The target is large ribosomal subunit protein uL22 from Rhodospirillum rubrum. The site is a mostly helical surface, where Ala41, Leu45, Ala46, Thr49, Phe50 and Ile67 lie among the polar Glu42, Lys60, Gln64 and Glu71, with Ser51, Lys52, Val78 and Asp79 in adjoining loops.

Target sequence: MGKQATERRLADTEARAITKMIRTSPYKLNLVAESIRGKTAERALAELTFSKRRMADTVKKTLQSAIANAENNHQLDVDQLIVSEAYVGKAMVLKRWRARARGRVGKILKPFSNLTIVVRERGETA

Starting binder, a nanobody: QVQLQESGGGLVQAGGSLRLSCAASGSTHRLKLGGWYRQAPGKQREFVAISDGTRTLLAGSVKGRFTISRDNAKNTVYLQMNSLEPEDTAVYYCNVLLGTRLYWGQGTQVTVSA

In silico complex, binder last:
């Protein structure tokens, strides 16, 4: 698969997960992503699980994927992971038209966002 | 291996009380987060309560009737259910975070008779 324009190369102690085309505005999604930035993976999972914001579950699933990648594909110690990056990109906006009362048509905008989460093993040497 | 031992369910009359417990064993991690979900027949599993030891969140339908608590030394989470109604009838599942993994209990039947 080709790289996204915003991807950077990862260090050996990092792992990443991306969820594309999330049906929400970049602003709303970033509020949740911001809340986990810099936390340990354990703390971030707890916060996301505790949160009942609509987007928290999507962010949690992306974080779980990053943790799984760290463990399975990079052999990192998941107990030492920190959320080093959590950022949101604009994907697209769909315009929809919906019938309204009295024959009117209302415009509906459906923004989509991409979420990237990078976890890093804390600076322990082997 | 992590094991969750759920207990405290059963049959009770409306207005009665039950206390569910969920004890985690087989992990080197302390309980970070513990909670309860429930699933009535033919319905989707729904949130009931969650606690991280300092904060507590309860579903609106059980607020004022249910209380969640925990014993960190025993890696155990409790759900005290008071003023039970027939609508509370469901299988109750505990859900706990240990380390970076979430675990689910096998489920405990709670039946509230009219």
């Amino acid at each position: 698969m080709g790289k996204q324009a915003t991807e950077r190369r990862l260090a050996d102690t990092e792992a990443r997960a991306i969820t594309k085309m999330i049906r929400t505005s970049p602003y709303k999604l970033n509020l949740v992503a911001e809340s986990i930035r810099g936390k340990t993976a354990e703390r971030a999972l707890a916060e996301l699980t505790f949160s009942k914001r609509r987007m928290a579950d999507t962010v949690k699933k992306t974080l779980q994927s990053a943790i799984a990648n760290a463990e399975n594909n990079h052999q990192l110690d998941v107990d030492q992971l920190i959320v080093s990056e959590a950022y949101v990109g604009k994907a697209m906006v769909l315009k929809r038209w919906r019938a309204r009362a009295r024959g009117r048509v209302g415009k509906i905008l459906k923004p989509f966002s991409n979420l990237t989460i990078v976890v890093r093993e804390r600076g322990e040497t082997a | 291996q992590v094991q969750l031992q759920e207990s405290g369910g059963g049959l009770v009359q409306a207005g009665g009380s039950l206390r569910l417990s969920c004890a985690a064993s087989g992990s080197t991690h302390r309980l970070k987060l513990g909670g309860w979900y429930r699933q009535a027949p033919g319905k989707q599993r729904e949130f009931v309560a969650i606690s991280d030891g300092t904060r507590t969140l309860l579903a609106g339908s059980v607020k004022g009737r249910f209380t969640i608590s925990r014993d960190n030394a025993k890696n155990t989470v409790y759900l005290q259910m008071n003023s039970l109604e027939p609508e509370d009838t469901a299988v109750y599942y505990c859900n706990v975070l240990l380390g970076t993994r979430l675990y689910w209990g096998q489920g405990t039947q709670v039946t509230v008779s009219a």

Numbering runs sequentially along each chain rather than by an antibody scheme. All structures and outcomes here are computed, not measured, so real binding may differ. Each variant makes swaps in the parent sequence, the best binder so far.

Binder Asp52, in CDR2, grazes target Phe50. Which direction does affinity move with D52N?

Prediction: Sharply downward. No reliable pose emerges, and the faint original contact does not explain why.

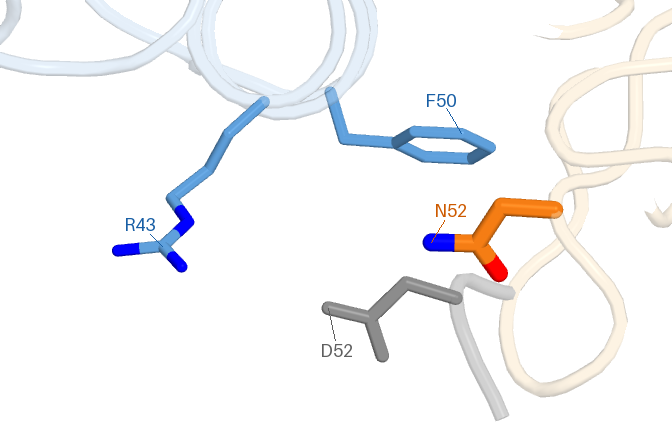
D52N near target Arg43 and Phe50, with the old side chain gray, the new one orange and target residues blue. The close-ups each come from a single predicted structure, whose polar contacts are dashed; only those that persist from model to model count as bonds in the text.

Binder His29 hydrogen-bonds to target Asp79, while Arg55 pairs with target Glu47 and rests on Phe50. Binder Thr100 meets target Ala41, Glu42 and Ile67. Is binding preserved with H29N, R55E and T100I?

Prediction: No, it is greatly reduced, with no clear pose. Glutamate may repel target Glu47, but no swap is isolated.

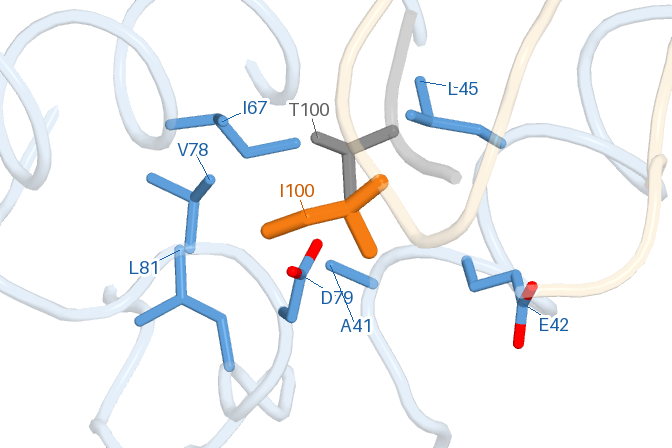
T100I among target Ala41, Glu42, Ile67 and Val78.

R55D replaces the same arginine, L57R a leucine lying against target Phe50 and Lys52, and L102D a leucine touching target Lys60. Claim: this variant outbinds the parent sequence. Agree or disagree?

Prediction: Disagree; it is about equal, and the parent stays. Binder Asp55 still touches target Phe50 but loses the salt bridge. Arg57 adds hydrogen bonds to the target backbone at Phe50 and Ser51, while Asp102 pairs with target Lys60 and hydrogen-bonds to Gln64. Gains and losses may cancel.

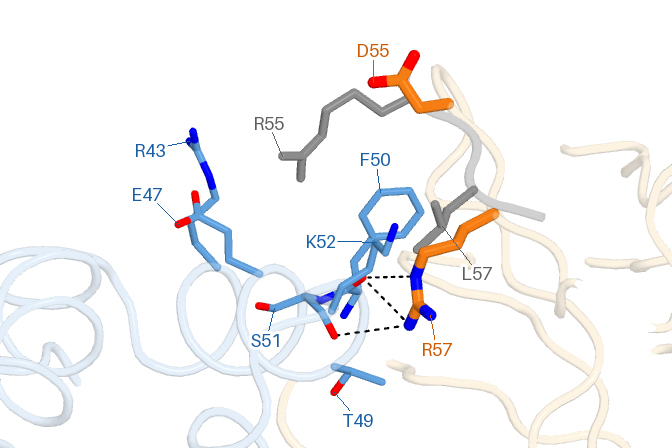
L57R and R55D beside target Glu47, Phe50, Ser51 and Lys52.

Binder Arg55 and Leu57 both lean on target Phe50, which Thr56 only brushes. Which way does affinity move with R55K, T56L and L57I?

Prediction: Far downward, leaving the pose uncertain. Lysine keeps the charge and isoleucine the hydrophobicity, so shape may matter here, though T56L could also be responsible.

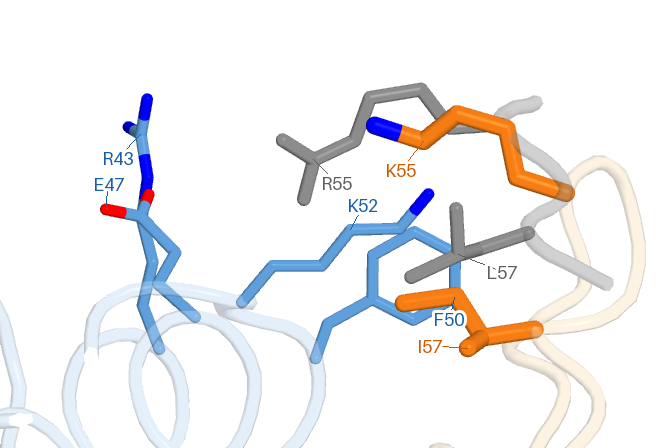
R55K and L57I near target Glu47, Phe50 and Lys52.

Binder Arg55 forms a salt bridge with target Glu47. Is binding preserved with R55D alone?

Prediction: No, it falls steeply, and no dependable pose remains. Facing one acid with another is the likely cost. This suggests that L57R, L102D or both compensate for it in the earlier combination.

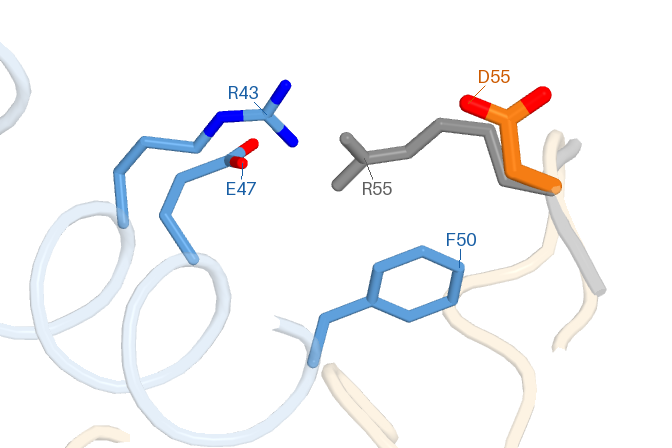
R55D overlaid on the parent's pose, near target Arg43, Glu47 and Phe50.

Binder Gly99, in CDR3, just reaches target Glu42. Claim: G99R makes a better binder. Agree or disagree?

Prediction: Disagree; it binds much worse and cannot be placed reliably. The loop may need glycine's small size or backbone freedom.

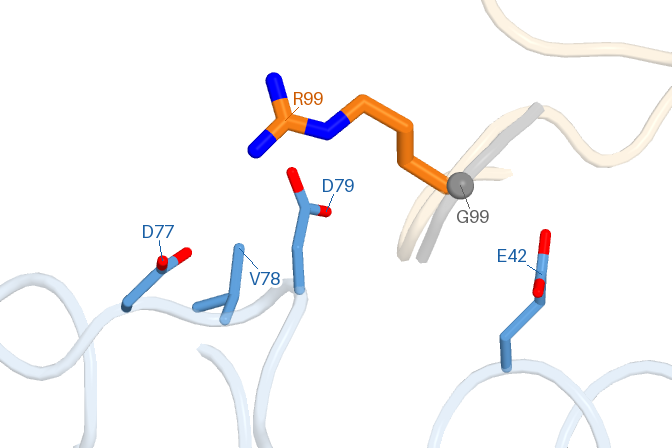
G99R overlaid on the parent's pose, near target Glu42, Asp77, Val78 and Asp79.

Binder Leu31 has no lasting target contact, while Thr56 and Gly99 skim target Phe50 and Glu42, respectively. Where does affinity go with L31F, T56E and G99R?

Prediction: Downward. Binder Phe31 finds no steady partner, and Glu56 still only skims target Phe50. Arg99 forms a salt bridge with target Asp79, but binder Thr100 loses target Ile67. The new charge pair may not repay the disturbed packing.

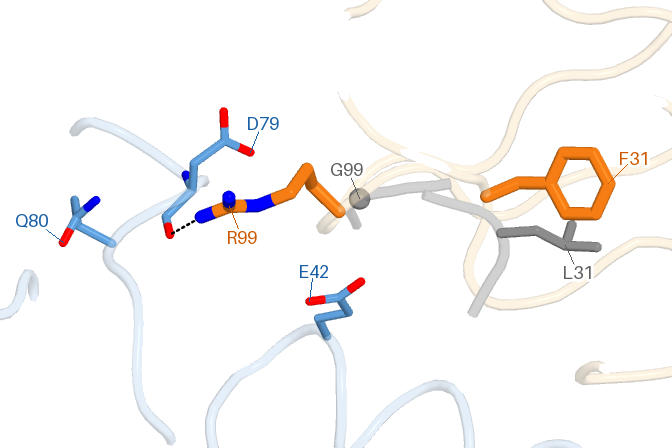
G99R and L31F with target Glu42, Asp79 and Gln80.

Binder Leu33 sits against target Ala46 and Thr49, and binder Ile50 against target Thr49 and Phe50. Does binding survive L33H and I50Y?

Prediction: It is greatly reduced, with no settled pose. Rigid, more polar rings probably suit this largely nonpolar patch poorly, though either swap could dominate.

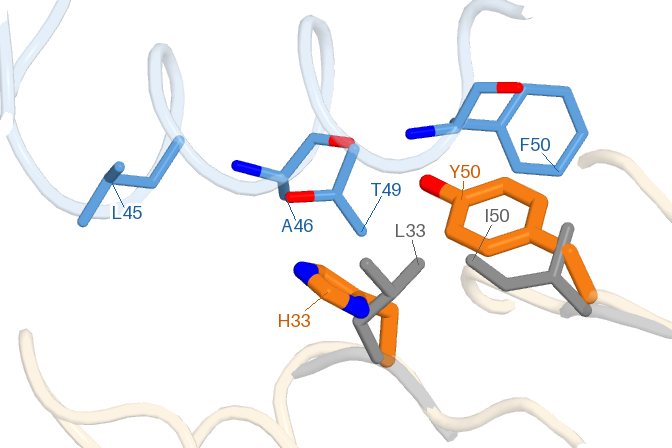
L33H and I50Y overlaid on the parent's pose, near target Ala46, Thr49 and Phe50.

I50F and L57I alter binder side chains resting on target Phe50, and G99L replaces the glycine near target Glu42. Claim: this variant beats the parent sequence. Agree or disagree?

Prediction: Disagree; it binds far worse. Crowding is plausible, but without a trustworthy pose the cause stays open.

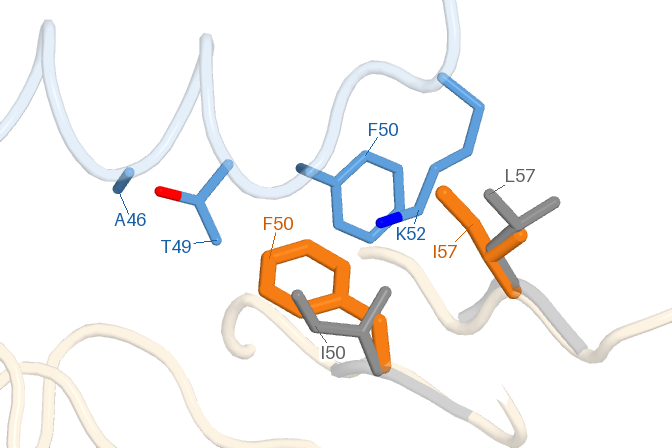
L57I and I50F overlaid on the parent's pose, near target Thr49, Phe50 and Lys52.

Binder Thr100, in CDR3, nestles against target Ala41, Glu42 and Ile67. Which direction does affinity move with T100V?

Prediction: Upward. Valine keeps those contacts and adds target Val78. It has threonine's shape with a methyl in place of the hydroxyl, which likely suits this mostly hydrophobic patch by avoiding the burial of a polar group. T100V joins the parent sequence.

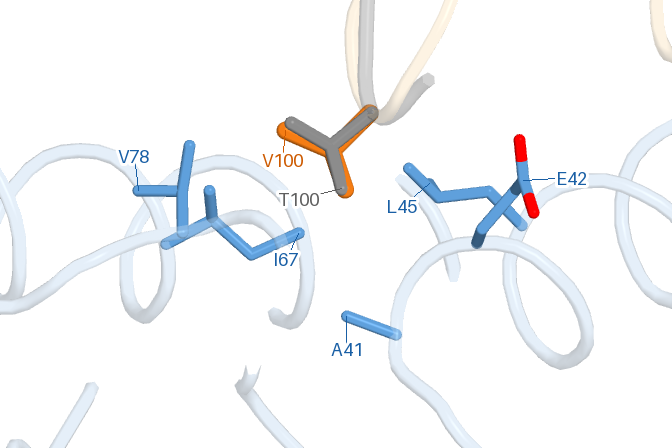
T100V among target Ala41, Glu42, Leu45, Ile67 and Val78.

Binder Val100 now occupies that patch, Lys32 lies against target Glu42 and Ala46, and binder Arg101 pairs with target Glu71. Is binding preserved with K32Y, V100N and R101A?

Prediction: No, it drops severely, and the pose is unresolved. Polarity at position 100, the lost charge at 101 and a bulky ring at 32 could each contribute.

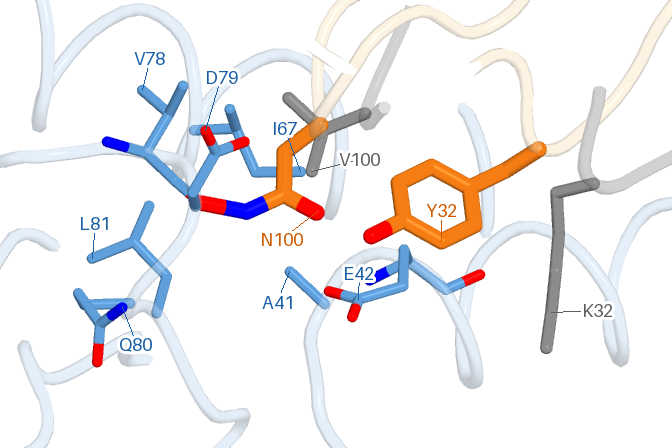
V100N and K32Y near target Glu42, Ile67, Val78 and Asp79.

Binder Leu33 and Ile50 share target Thr49 and Phe50, while Val100 contacts the patch around target Ile67. Claim: L33W, I50T and V100I together improve binding. Agree or disagree?

Prediction: Disagree; binding is much weaker, with no convincing pose. Tryptophan and isoleucine may overfill their spaces, while threonine offers less nonpolar surface.

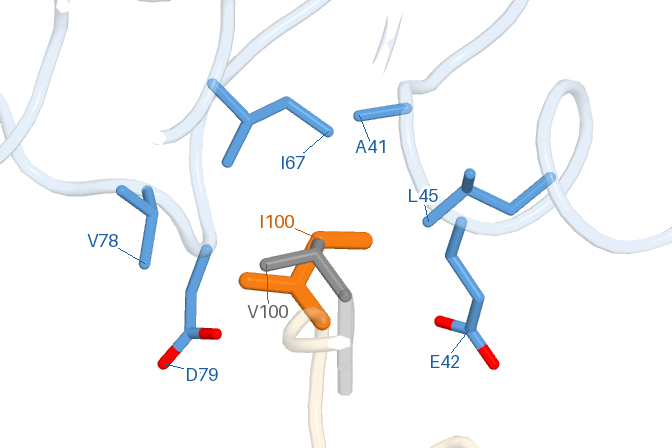
V100I among target Ala41, Leu45, Ile67 and Val78.

Binder Leu33 touches target Ala46, Thr49 and Phe50, and Arg101 has its salt bridge to target Glu71. Which way does affinity move with L33V and R101Y?

Prediction: Upward. Val33 keeps target Ala46 and Thr49 but releases Phe50, and Tyr101 hydrogen-bonds to target Glu71. Binder Val100 also gains target Leu45, hinting at closer seating against the helix. Neither swap can be credited alone, and both enter the parent sequence.

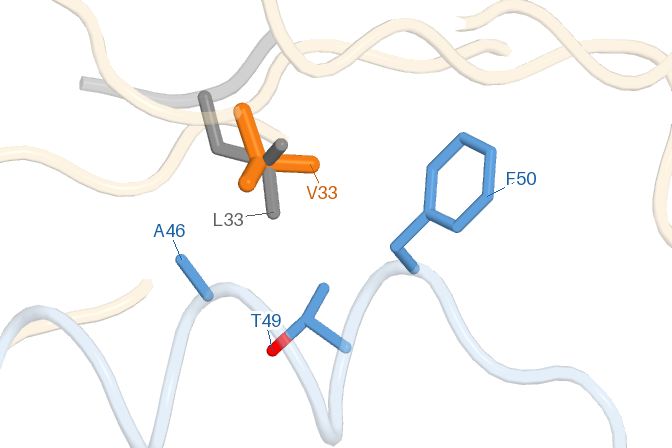
L33V beside target Ala46, Thr49 and Phe50.

Binder Arg55 pairs with target Glu47, Gly99 grazes target Glu42, and Tyr101 bonds to target Glu71. Is binding preserved with R55W, G99R and Y101H?

Prediction: No, it is much reduced, with no firm pose. Losing Arg55 or Gly99 may suffice, given the earlier single swaps there. The role of Y101H is unclear.

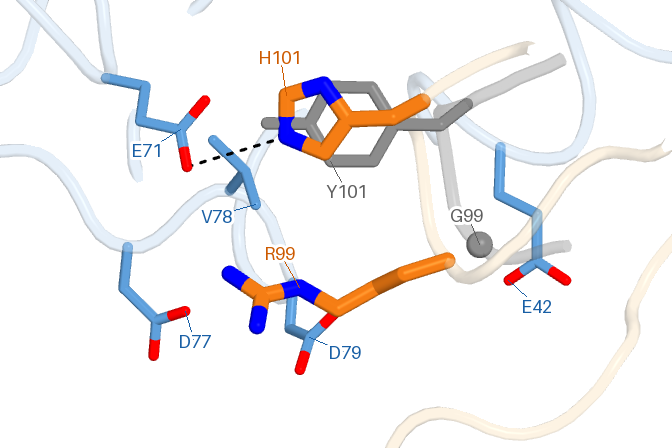
G99R and Y101H near target Glu42, Glu71 and Asp79.

Binder Asp52 now rests on target Phe50, and Leu57 spans target Phe50 and Lys52. Claim: D52P with L57M binds better than the parent sequence. Agree or disagree?

Prediction: Disagree; it binds far worse, and its placement is uncertain. Proline may distort CDR2, although methionine's effect cannot be separated.

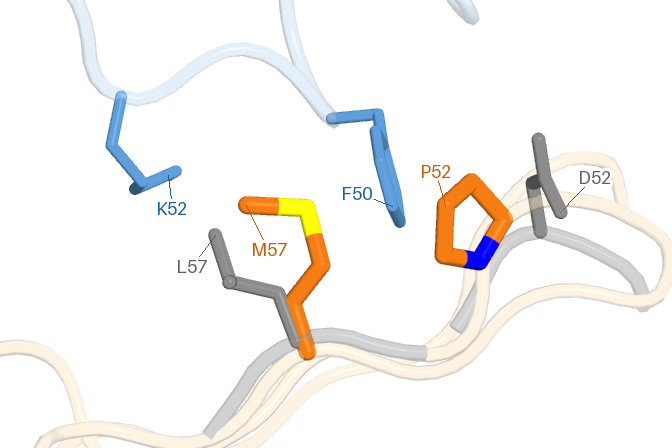
L57M and D52P overlaid on the parent's pose, near target Phe50 and Lys52.

Binder Arg55 and Tyr101 engage target Glu47 and Glu71, respectively. Where does affinity go with R55N and Y101R?

Prediction: Downward. Arg101 restores the salt bridge to target Glu71, while Asn55 keeps target Phe50 but loses Glu47. The shorter, neutral side chain at 55 may be the cost, as may giving up tyrosine.

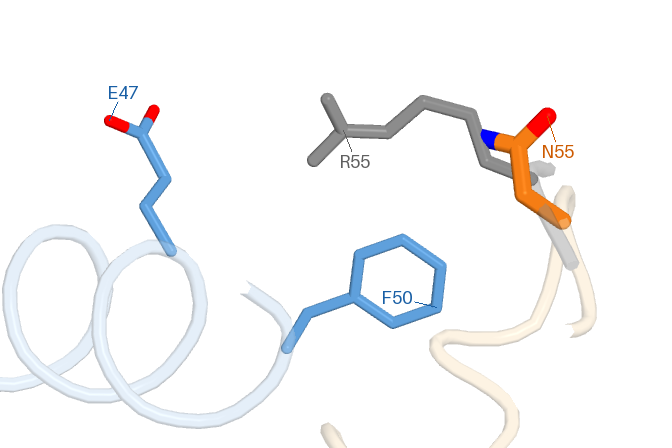
R55N beside target Glu47 and Phe50.

Binder Asp52, Leu57 and, faintly, Thr56 all touch target Phe50, with Leu57 also reaching target Lys52. Is binding preserved with D52N, T56E and L57R?

Prediction: Preserved and improved, so all three are kept. Each position holds its contacts, and Arg57 adds a hydrogen bond to the backbone of target Phe50. Binder Tyr37 and Phe47 let go of target Lys52, however, and Arg55 loses its bridge to target Glu47. The backbone bond, seen in both L57R variants, may help, but the contacts do not explain why D52N is tolerated here and not alone.

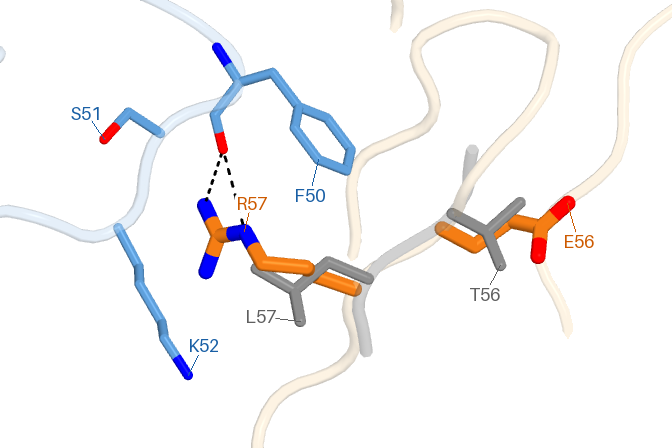
L57R and T56E beside target Phe50, Ser51 and Lys52.

This variant is the best overall, carrying L33V, D52N, T56E, L57R, T100V and R101Y, and is predicted to bind far better than the starting nanobody.

Final sequence: QVQLQESGGGLVQAGGSLRLSCAASGSTHRLKVGGWYRQAPGKQREFVAISNGTRERLAGSVKGRFTISRDNAKNTVYLQMNSLEPEDTAVYYCNVLLGVYLYWGQGTQVTVSA

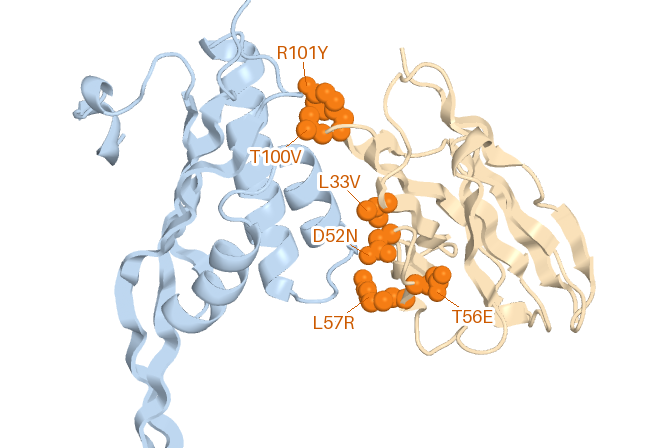
The final complex, with the target pale blue, the binder pale orange and side chains changed from the start as orange spheres.

The predictions favor compact hydrophobic side chains against the target's helices. Binder Val100, the only gain traced to a single swap, covers target Ala41, Glu42, Leu45, Ile67 and Val78. Binder Val33 and Leu97 meet target Ala46, while binder Ile50, Asn52, Arg55 and Arg57 gather around target Phe50.

Around this core, they favor hydrogen-bonding side chains: binder His29 for target Asp79, Tyr101 for target Glu71, and Arg57 for the target backbone. They disfavor replacing binder Gly99 or removing Arg55 without compensation. On the weaker evidence of combined swaps, they also argue against rings at binder positions 33 and 50, proline at 52, and asparagine or isoleucine at 100.